# Designing a nanobody against a MoaD/ThiS family protein

The target, a MoaD/ThiS family protein from unclassified Spirochaetota (possibly one domain of it): MRREINITIKYYSGIARELGLEGYDSAKGVVLTVRAGTRLRTVLRRAGLRRLARYSYFRGGERISAWRVLKDRDEVSCLKPSGGG

The starting nanobody, numbered sequentially along its chain: QVQLVESGGGLVQPRGSLRLSCAASGFTVVYLTVSWYRQAPGKEREMVSTIGNIDGRTNYSDSVKGRFTISRDNAKNTVYLHMNSLKPEDTAVYYCNARFNGQSPWGQGTQVTVSS

Folding the sequences together gives this model.
Amino acid sequence: MRREINITIKYYSGIARELGLEGYDSAKGVVLTVRAGTRLRTVLRRAGLRRLARYSYFRGGERISAWRVLKDRDEVSCLKPSGGG
Amino acid sequence: QVQLVESGGGLVQPRGSLRLSCAASGFTVVYLTVSWYRQAPGKEREMVSTIGNIDGRTNYSDSVKGRFTISRDNAKNTVYLHMNSLKPEDTAVYYCNARFNGQSPWGQGTQVTVSS
Repeated sequence: MRREINITIKYYSGIARELGLEGYDSAKGVVLTVRAGTRLRTVLRRAGLRRLARYSYFRGGERISAWRVLKDRDEVSCLKPSGGG
Repeated sequence: QVQLVESGGGLVQPRGSLRLSCAASGFTVVYLTVSWYRQAPGKEREMVSTIGNIDGRTNYSDSVKGRFTISRDNAKNTVYLHMNSLKPEDTAVYYCNARFNGQSPWGQGTQVTVSS
């Protein structure tokens, strides 16, 4: 039996504003329920992000790929990279 | 691409109730600002109710305030319009509209008919 999981996406670098998220609270992020086995890229595309390679993704202190399979209670930060990259 | 499909319309008696559904696909509904509009024959399409993205702040036109309730079910990726105390004046085709990233797709509409 497949389970649903709960994750949180936090948007930085003005991304929430660009997505038009009027009720967005940076302390809470966006809490989502998704099927177990869902990849980060699927969540991001369904949020309206385009050109996913333009962003950096972190889980805790670890940089992760958009291809990473999400786990229950994951909190993922989505940022625009600084110019040093 | 976002697609919206309305359902739940039908024939109902005055003072009756009906629940309309707007099922979204291709996009997670939490990120959408979703509005219900209606259009009666010979009249312009008019806003009925809106639910904002993320925190779900609601707004209602004066003609439906207190009778209709908009809600969102994130698990079903669906927005509902709960219509109570229906009047013949509520007869119309009801459309849902989503707003995101400068785009504003519409559903196909669902007919609500309130017979006298």

Nothing here has been made or tested, and all structures and binding effects are computed.

## The end of CDR1 and the CDR2 loop

The binder's Val34, in CDR1, makes no steady contact with the target. What does Val34→Met do?

Prediction: a gain in affinity, making this design the incumbent. Met34 has no steady contact either, but the pose shifts. The longer side chain may act indirectly, through packing within the nanobody.

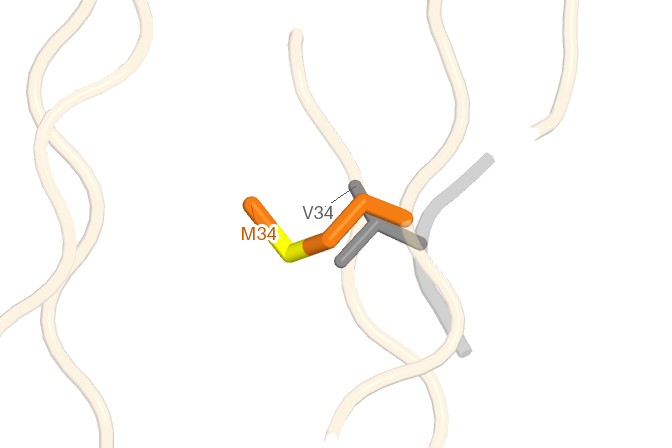
Val34→Met, with the old side chain gray and the new one orange; target residues, blue in these close-ups, are too distant to appear here. Only one of the repeated predictions is pictured each time, with dashes for its possible hydrogen bonds; the description keeps to bonds found in a majority of the models.

In CDR2, Asn53 hydrogen-bonds to the backbone of target Gly20 and Glu22 and rests against Glu22. How does Asn53→Lys fare?

Prediction: the change is expected to reduce affinity. Lysine keeps the Gly20 bond and touches target Leu21, but loses Glu22. New contacts from binder Val30 to target Leu32 and binder Ala75 to target Thr33 do not compensate. Asparagine's short amide probably fits this backbone better.

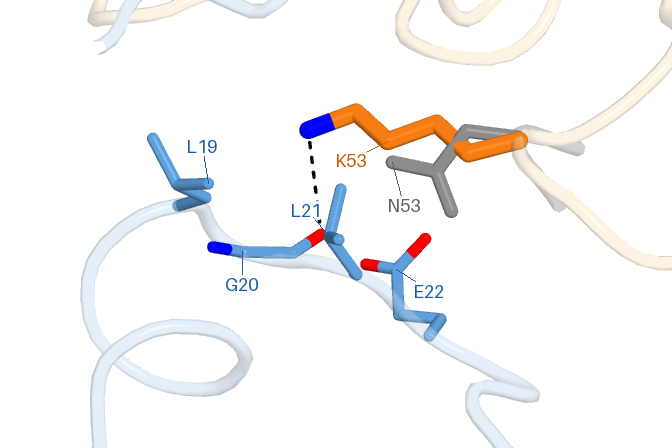
Asn53→Lys beside target Leu19, Gly20, Leu21 and Glu22.

What about Asn53→Phe, which puts an aromatic ring where those two backbone bonds form?

Prediction: a large loss, and no reliable pose emerges. A phenyl ring cannot make the amide's hydrogen bonds and may crowd the target loop. Asn53 stays.

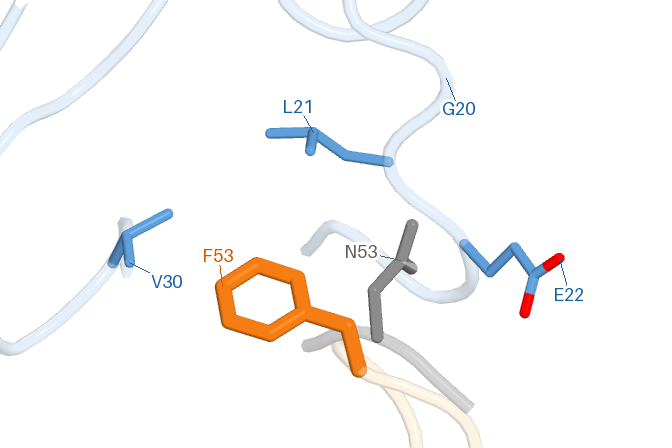
Asn53→Phe, overlaid on the incumbent's pose, with target Gly20, Leu21, Glu22 and Val30.

## CDR1 and CDR3

The binder's Phe27, in CDR1, lies against target Arg46, Ala47 and Gly48, where a helix ends. What follows from Phe27→Met?

Prediction: affinity is expected to fall sharply. The binder adopts a different pose, with Met27 against target Leu21. A flat, rigid ring likely covers the helix end in a way that a flexible chain cannot.

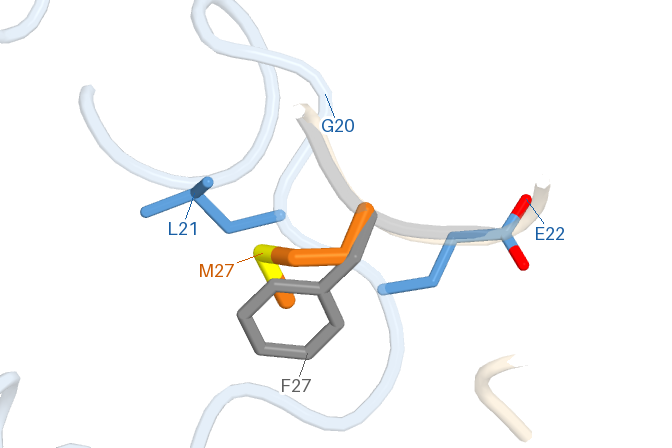
Phe27→Met, with the old binder overlaid on the new pose, near target Gly20, Leu21 and Glu22.

Next door, binder Gly26 only grazes target Arg46. What is the effect of Gly26→Phe?

Prediction: strongly deleterious, with the binder's placement left uncertain. Glycine can adopt backbone angles that other residues resist, so CDR1 may depend on it for its shape.

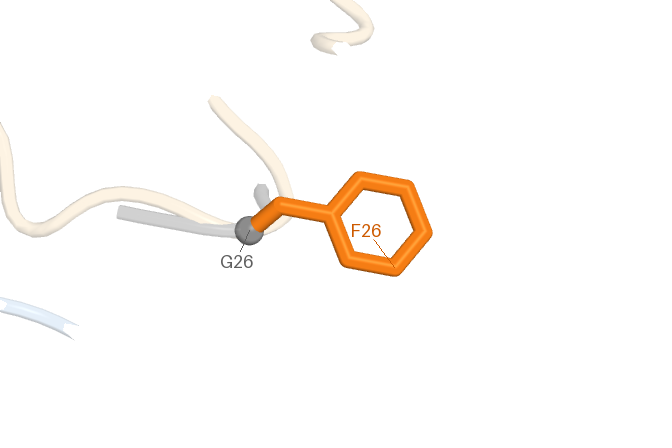
Gly26→Phe, overlaid on the incumbent's pose, with no target residue near enough to draw.

Phe100, in the binder's CDR3, has no lasting contact with the target. Does the extra hydroxyl of Phe100→Tyr matter?

Prediction: the change is expected to enhance affinity, and the design carrying both Met34 and Tyr100 becomes the incumbent. Tyr100 makes no lasting contact either, so the contacts leave this gain unexplained.

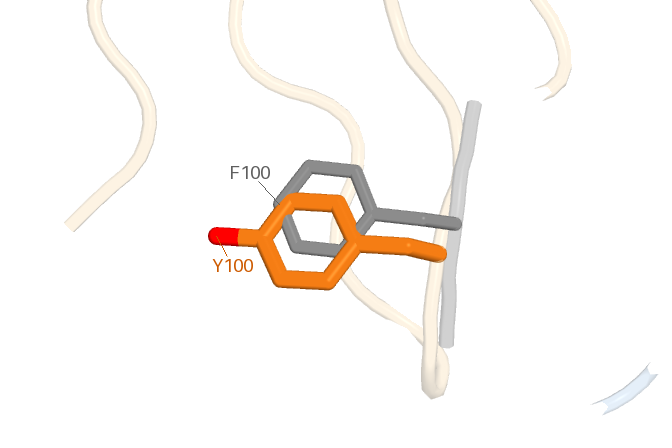
Phe100→Tyr, with no target residue within drawing range.

In CDR1, binder Tyr31 hydrogen-bonds to target Tyr11 and nestles among target Tyr11, Leu21, Val30, Leu32 and Ala47. How does Tyr31→Ile compare?

Prediction: a large loss of affinity, without a dependable pose. Isoleucine is hydrophobic but has neither the ring nor the hydroxyl. This site probably needs tyrosine's particular shape, together with a polar tip for target Tyr11.

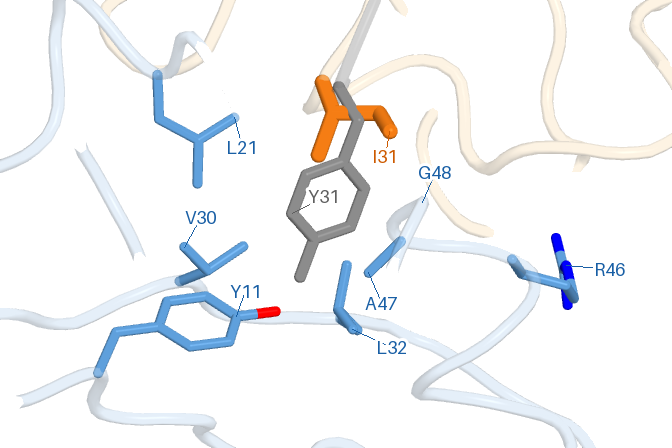
Tyr31→Ile amid target Tyr11, Leu21, Val30, Leu32 and Ala47.

The binder's Thr28, also in CDR1, forms a backbone-to-backbone hydrogen bond with target Arg46. What happens with Thr28→Arg?

Prediction: the change is deleterious. In the different pose that results, the bond is gone and Arg28 leans on target Leu21. Threonine's compact, branched side chain may help hold the backbone in position, and a positive charge could be unwelcome near Arg46.

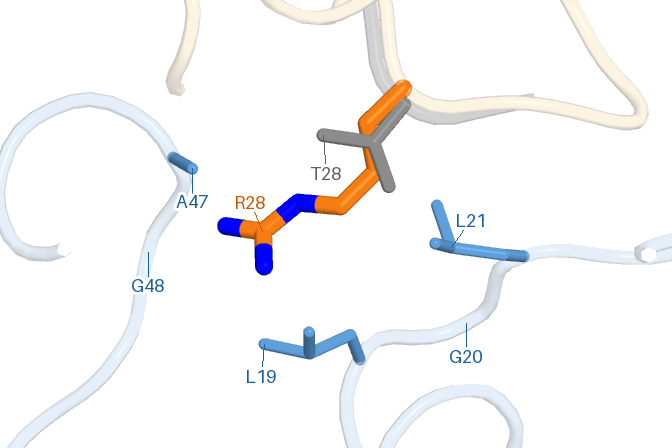
Thr28→Arg, with the old binder overlaid on the new pose, near target Leu19, Gly20, Leu21, Ala47 and Gly48.

## The loops around target Leu19 and Leu21

Ile54, in the binder's CDR2, sits against target Leu21 and Val30. Where does Ile54→Thr lead?

Prediction: to a large loss. Threonine keeps Leu21 and adds a hydrogen bond to the target's Glu22 backbone, while binder Asn53 presses against Glu22. The contact with target Val30 disappears, however, suggesting that hydrophobic coverage is worth more here than an extra polar bond.

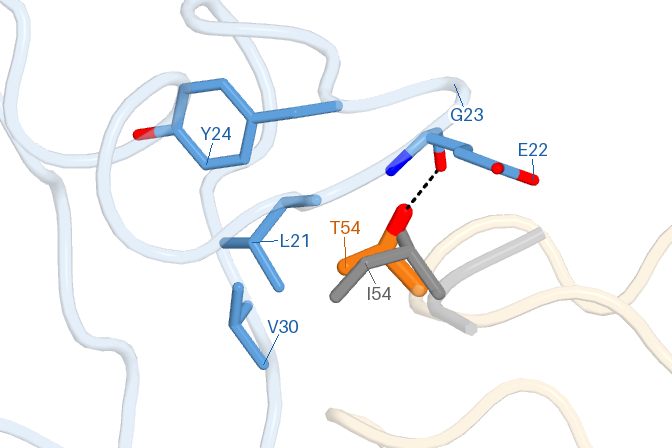
Ile54→Thr with target Leu21, Glu22, Gly23, Tyr24 and Val30.

Phe27→Val swaps the CDR1 ring covering target Arg46, Ala47 and Gly48 for a small, branched side chain. How does it do?

Prediction: much weaker binding. The pose shifts, and Val27 merely brushes target Gly20 and Leu21. Both methionine and valine leave the helix end, so hydrophobicity alone seems insufficient at this position.

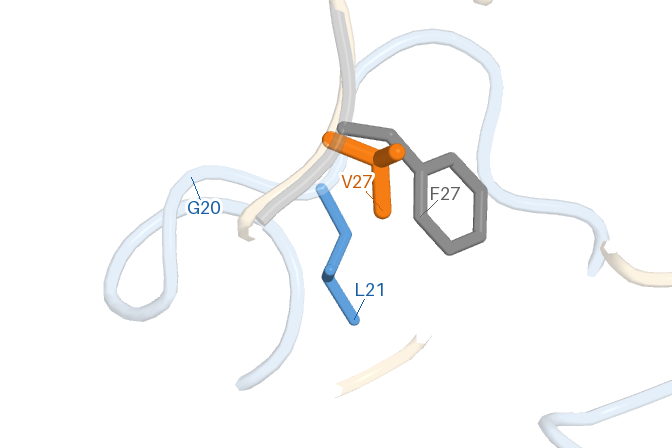
Phe27→Val, with the old binder overlaid on the new pose, near target Gly20 and Leu21.

In CDR3, binder Asn101 makes only glancing contact with target Glu18 and Leu19. What does Asn101→His bring?

Prediction: a steep drop in affinity, with no trustworthy pose. Such light contacts hardly account for it. The ring may be too bulky, or asparagine may support the loop's conformation.

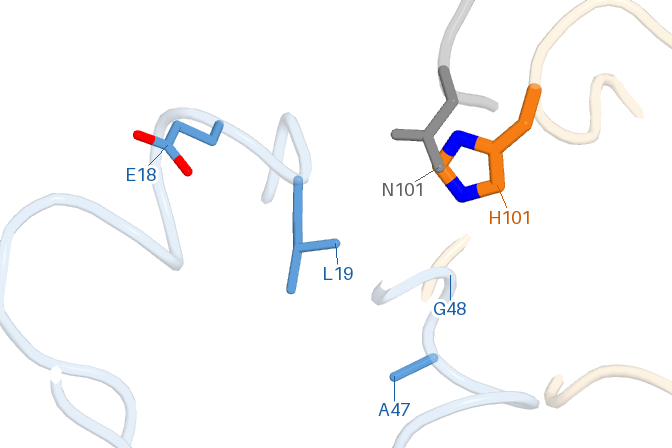
Asn101→His near target Glu18, Leu19, Ala47 and Gly48.

Ile54→Gly removes the CDR2 side chain that meets target Leu21 and Val30. How does the design respond?

Prediction: affinity is expected to be greatly reduced. Gly54 only skims target Leu21 and Glu22, and binder Tyr31 also loses target Val30. Binder Asp55 gains a backbone bond to target Glu22, while binder Thr28 and Ala75 pick up target Arg46 and Thr33, respectively. These additions apparently cannot replace the lost hydrophobic packing.

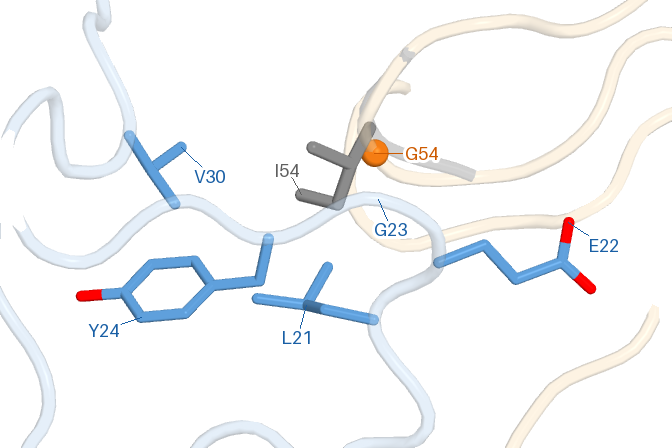
Ile54→Gly with target Leu21, Glu22, Gly23, Tyr24 and Val30.

The binder's Gln103, in CDR3, has no persistent target contact. Does adding a charge with Gln103→Arg make a difference?

Prediction: essentially neutral, and the incumbent keeps Gln103. Arginine finds no persistent partner either, consistent with a position outside the binding surface.

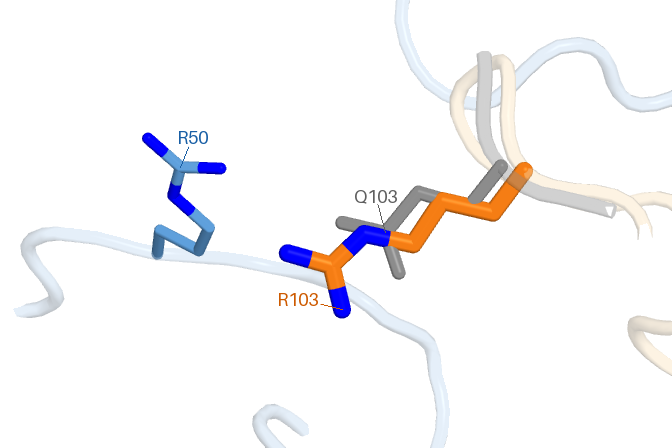
Gln103→Arg near target Arg50.

And Ile54→Ser, which offers target Leu21 and Val30 a small polar neighbor in place of isoleucine?

Prediction: a large loss. The pose shifts, and serine retains only Leu21. Threonine, glycine and serine all fail to reach target Val30, which suggests that position 54 needs enough nonpolar bulk to span both residues.

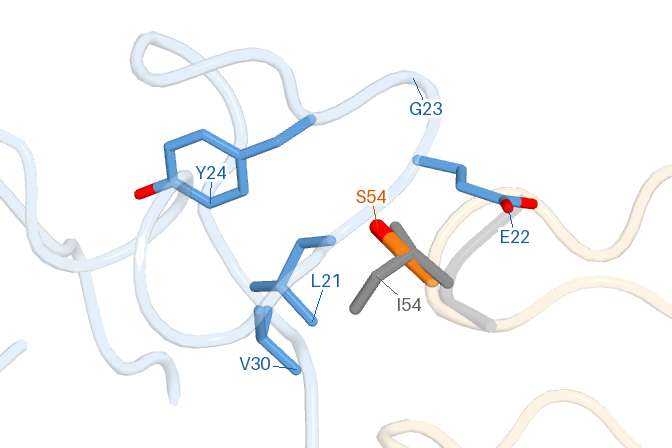
Ile54→Ser with target Leu21, Glu22, Gly23, Tyr24 and Val30.

## The middle of CDR1

Binder Thr28 bonds to target Arg46 through its backbone. What comes of Thr28→Ser, which removes just a methyl group?

Prediction: the change is expected to reduce affinity. The backbone bond survives, so the contacts do not explain the loss. As with arginine, giving up threonine's branching may leave CDR1 less well organized.

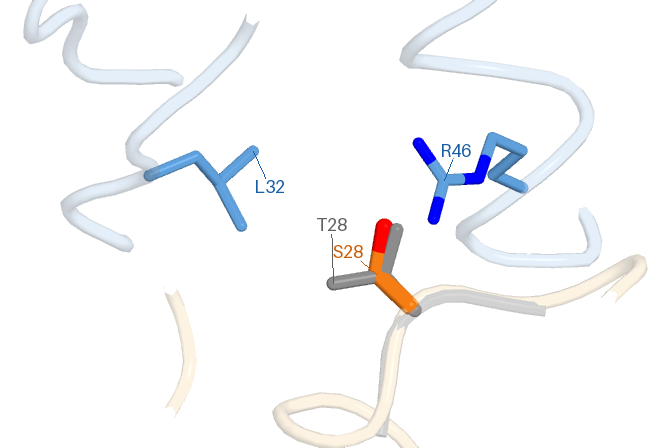
Thr28→Ser near target Leu32 and Arg46.

Binder Tyr31 bonds to target Tyr11 and also touches target Leu21, Val30, Leu32 and Ala47. How does the larger ring system of Tyr31→Trp fare?

Prediction: strongly deleterious, and no convincing pose is found. Tryptophan is aromatic, but it is wider and lacks the hydroxyl. Taken with isoleucine, this points to a site matched to tyrosine in both size and hydrogen bonding.

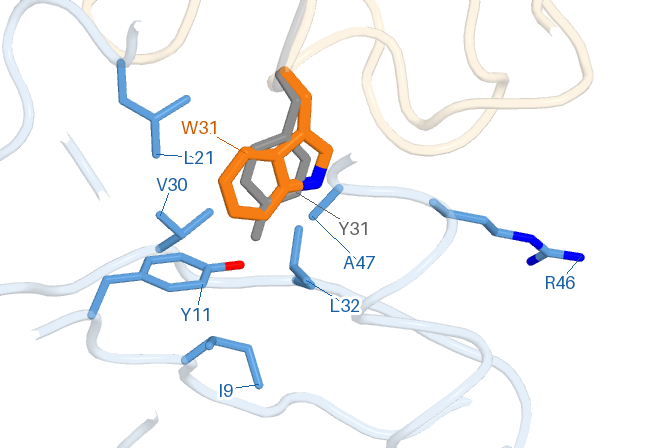
Tyr31→Trp, overlaid on the incumbent's pose, among target Ile9, Tyr11, Leu21, Val30, Leu32 and Ala47.

## What this target wants

The best design carries Val34→Met and Phe100→Tyr, and is predicted to bind far better than the starting nanobody, with a confidently modelled interface.

Its sequence: QVQLVESGGGLVQPRGSLRLSCAASGFTVVYLTMSWYRQAPGKEREMVSTIGNIDGRTNYSDSVKGRFTISRDNAKNTVYLHMNSLKPEDTAVYYCNARYNGQSPWGQGTQVTVSS

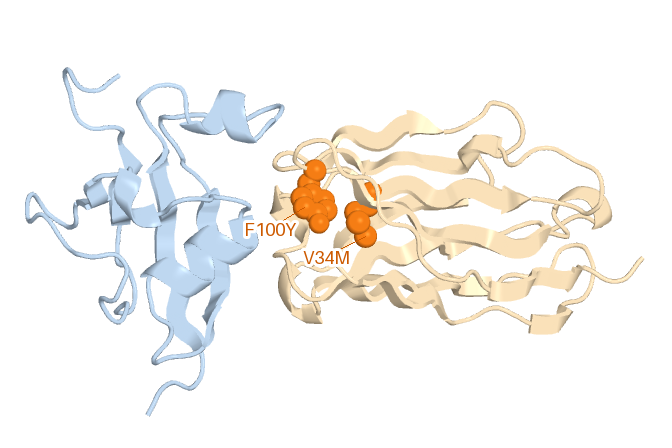
The final complex, with the target pale blue, the binder pale orange and the changed side chains as orange spheres.

The predictions favor an interface carried by CDR1 and CDR2. Binder position 31 calls for tyrosine, bonded to target Tyr11 and surrounded by target Leu21, Val30, Leu32 and Ala47. Position 54 needs a sizeable hydrophobic side chain, here isoleucine, to bridge target Leu21 and Val30. Phenylalanine at 27 covers the target's helix end from Arg46 to Gly48, threonine at 28 makes the backbone bond to Arg46, and asparagine at 53 engages the target backbone at Gly20 and Glu22.

The same predictions argue against shrinking Ile54 or making it polar, replacing the rings of Phe27 or Tyr31, and lengthening Asn53. Even trimming Thr28 is unfavorable, as is adding bulk at the lightly touching Gly26 and Asn101. Both predicted gains come from modest changes at positions with no steady target contact, although a change at another such position, Gln103, is neutral. The predictions therefore favor keeping the contacting residues and exploring the positions around them.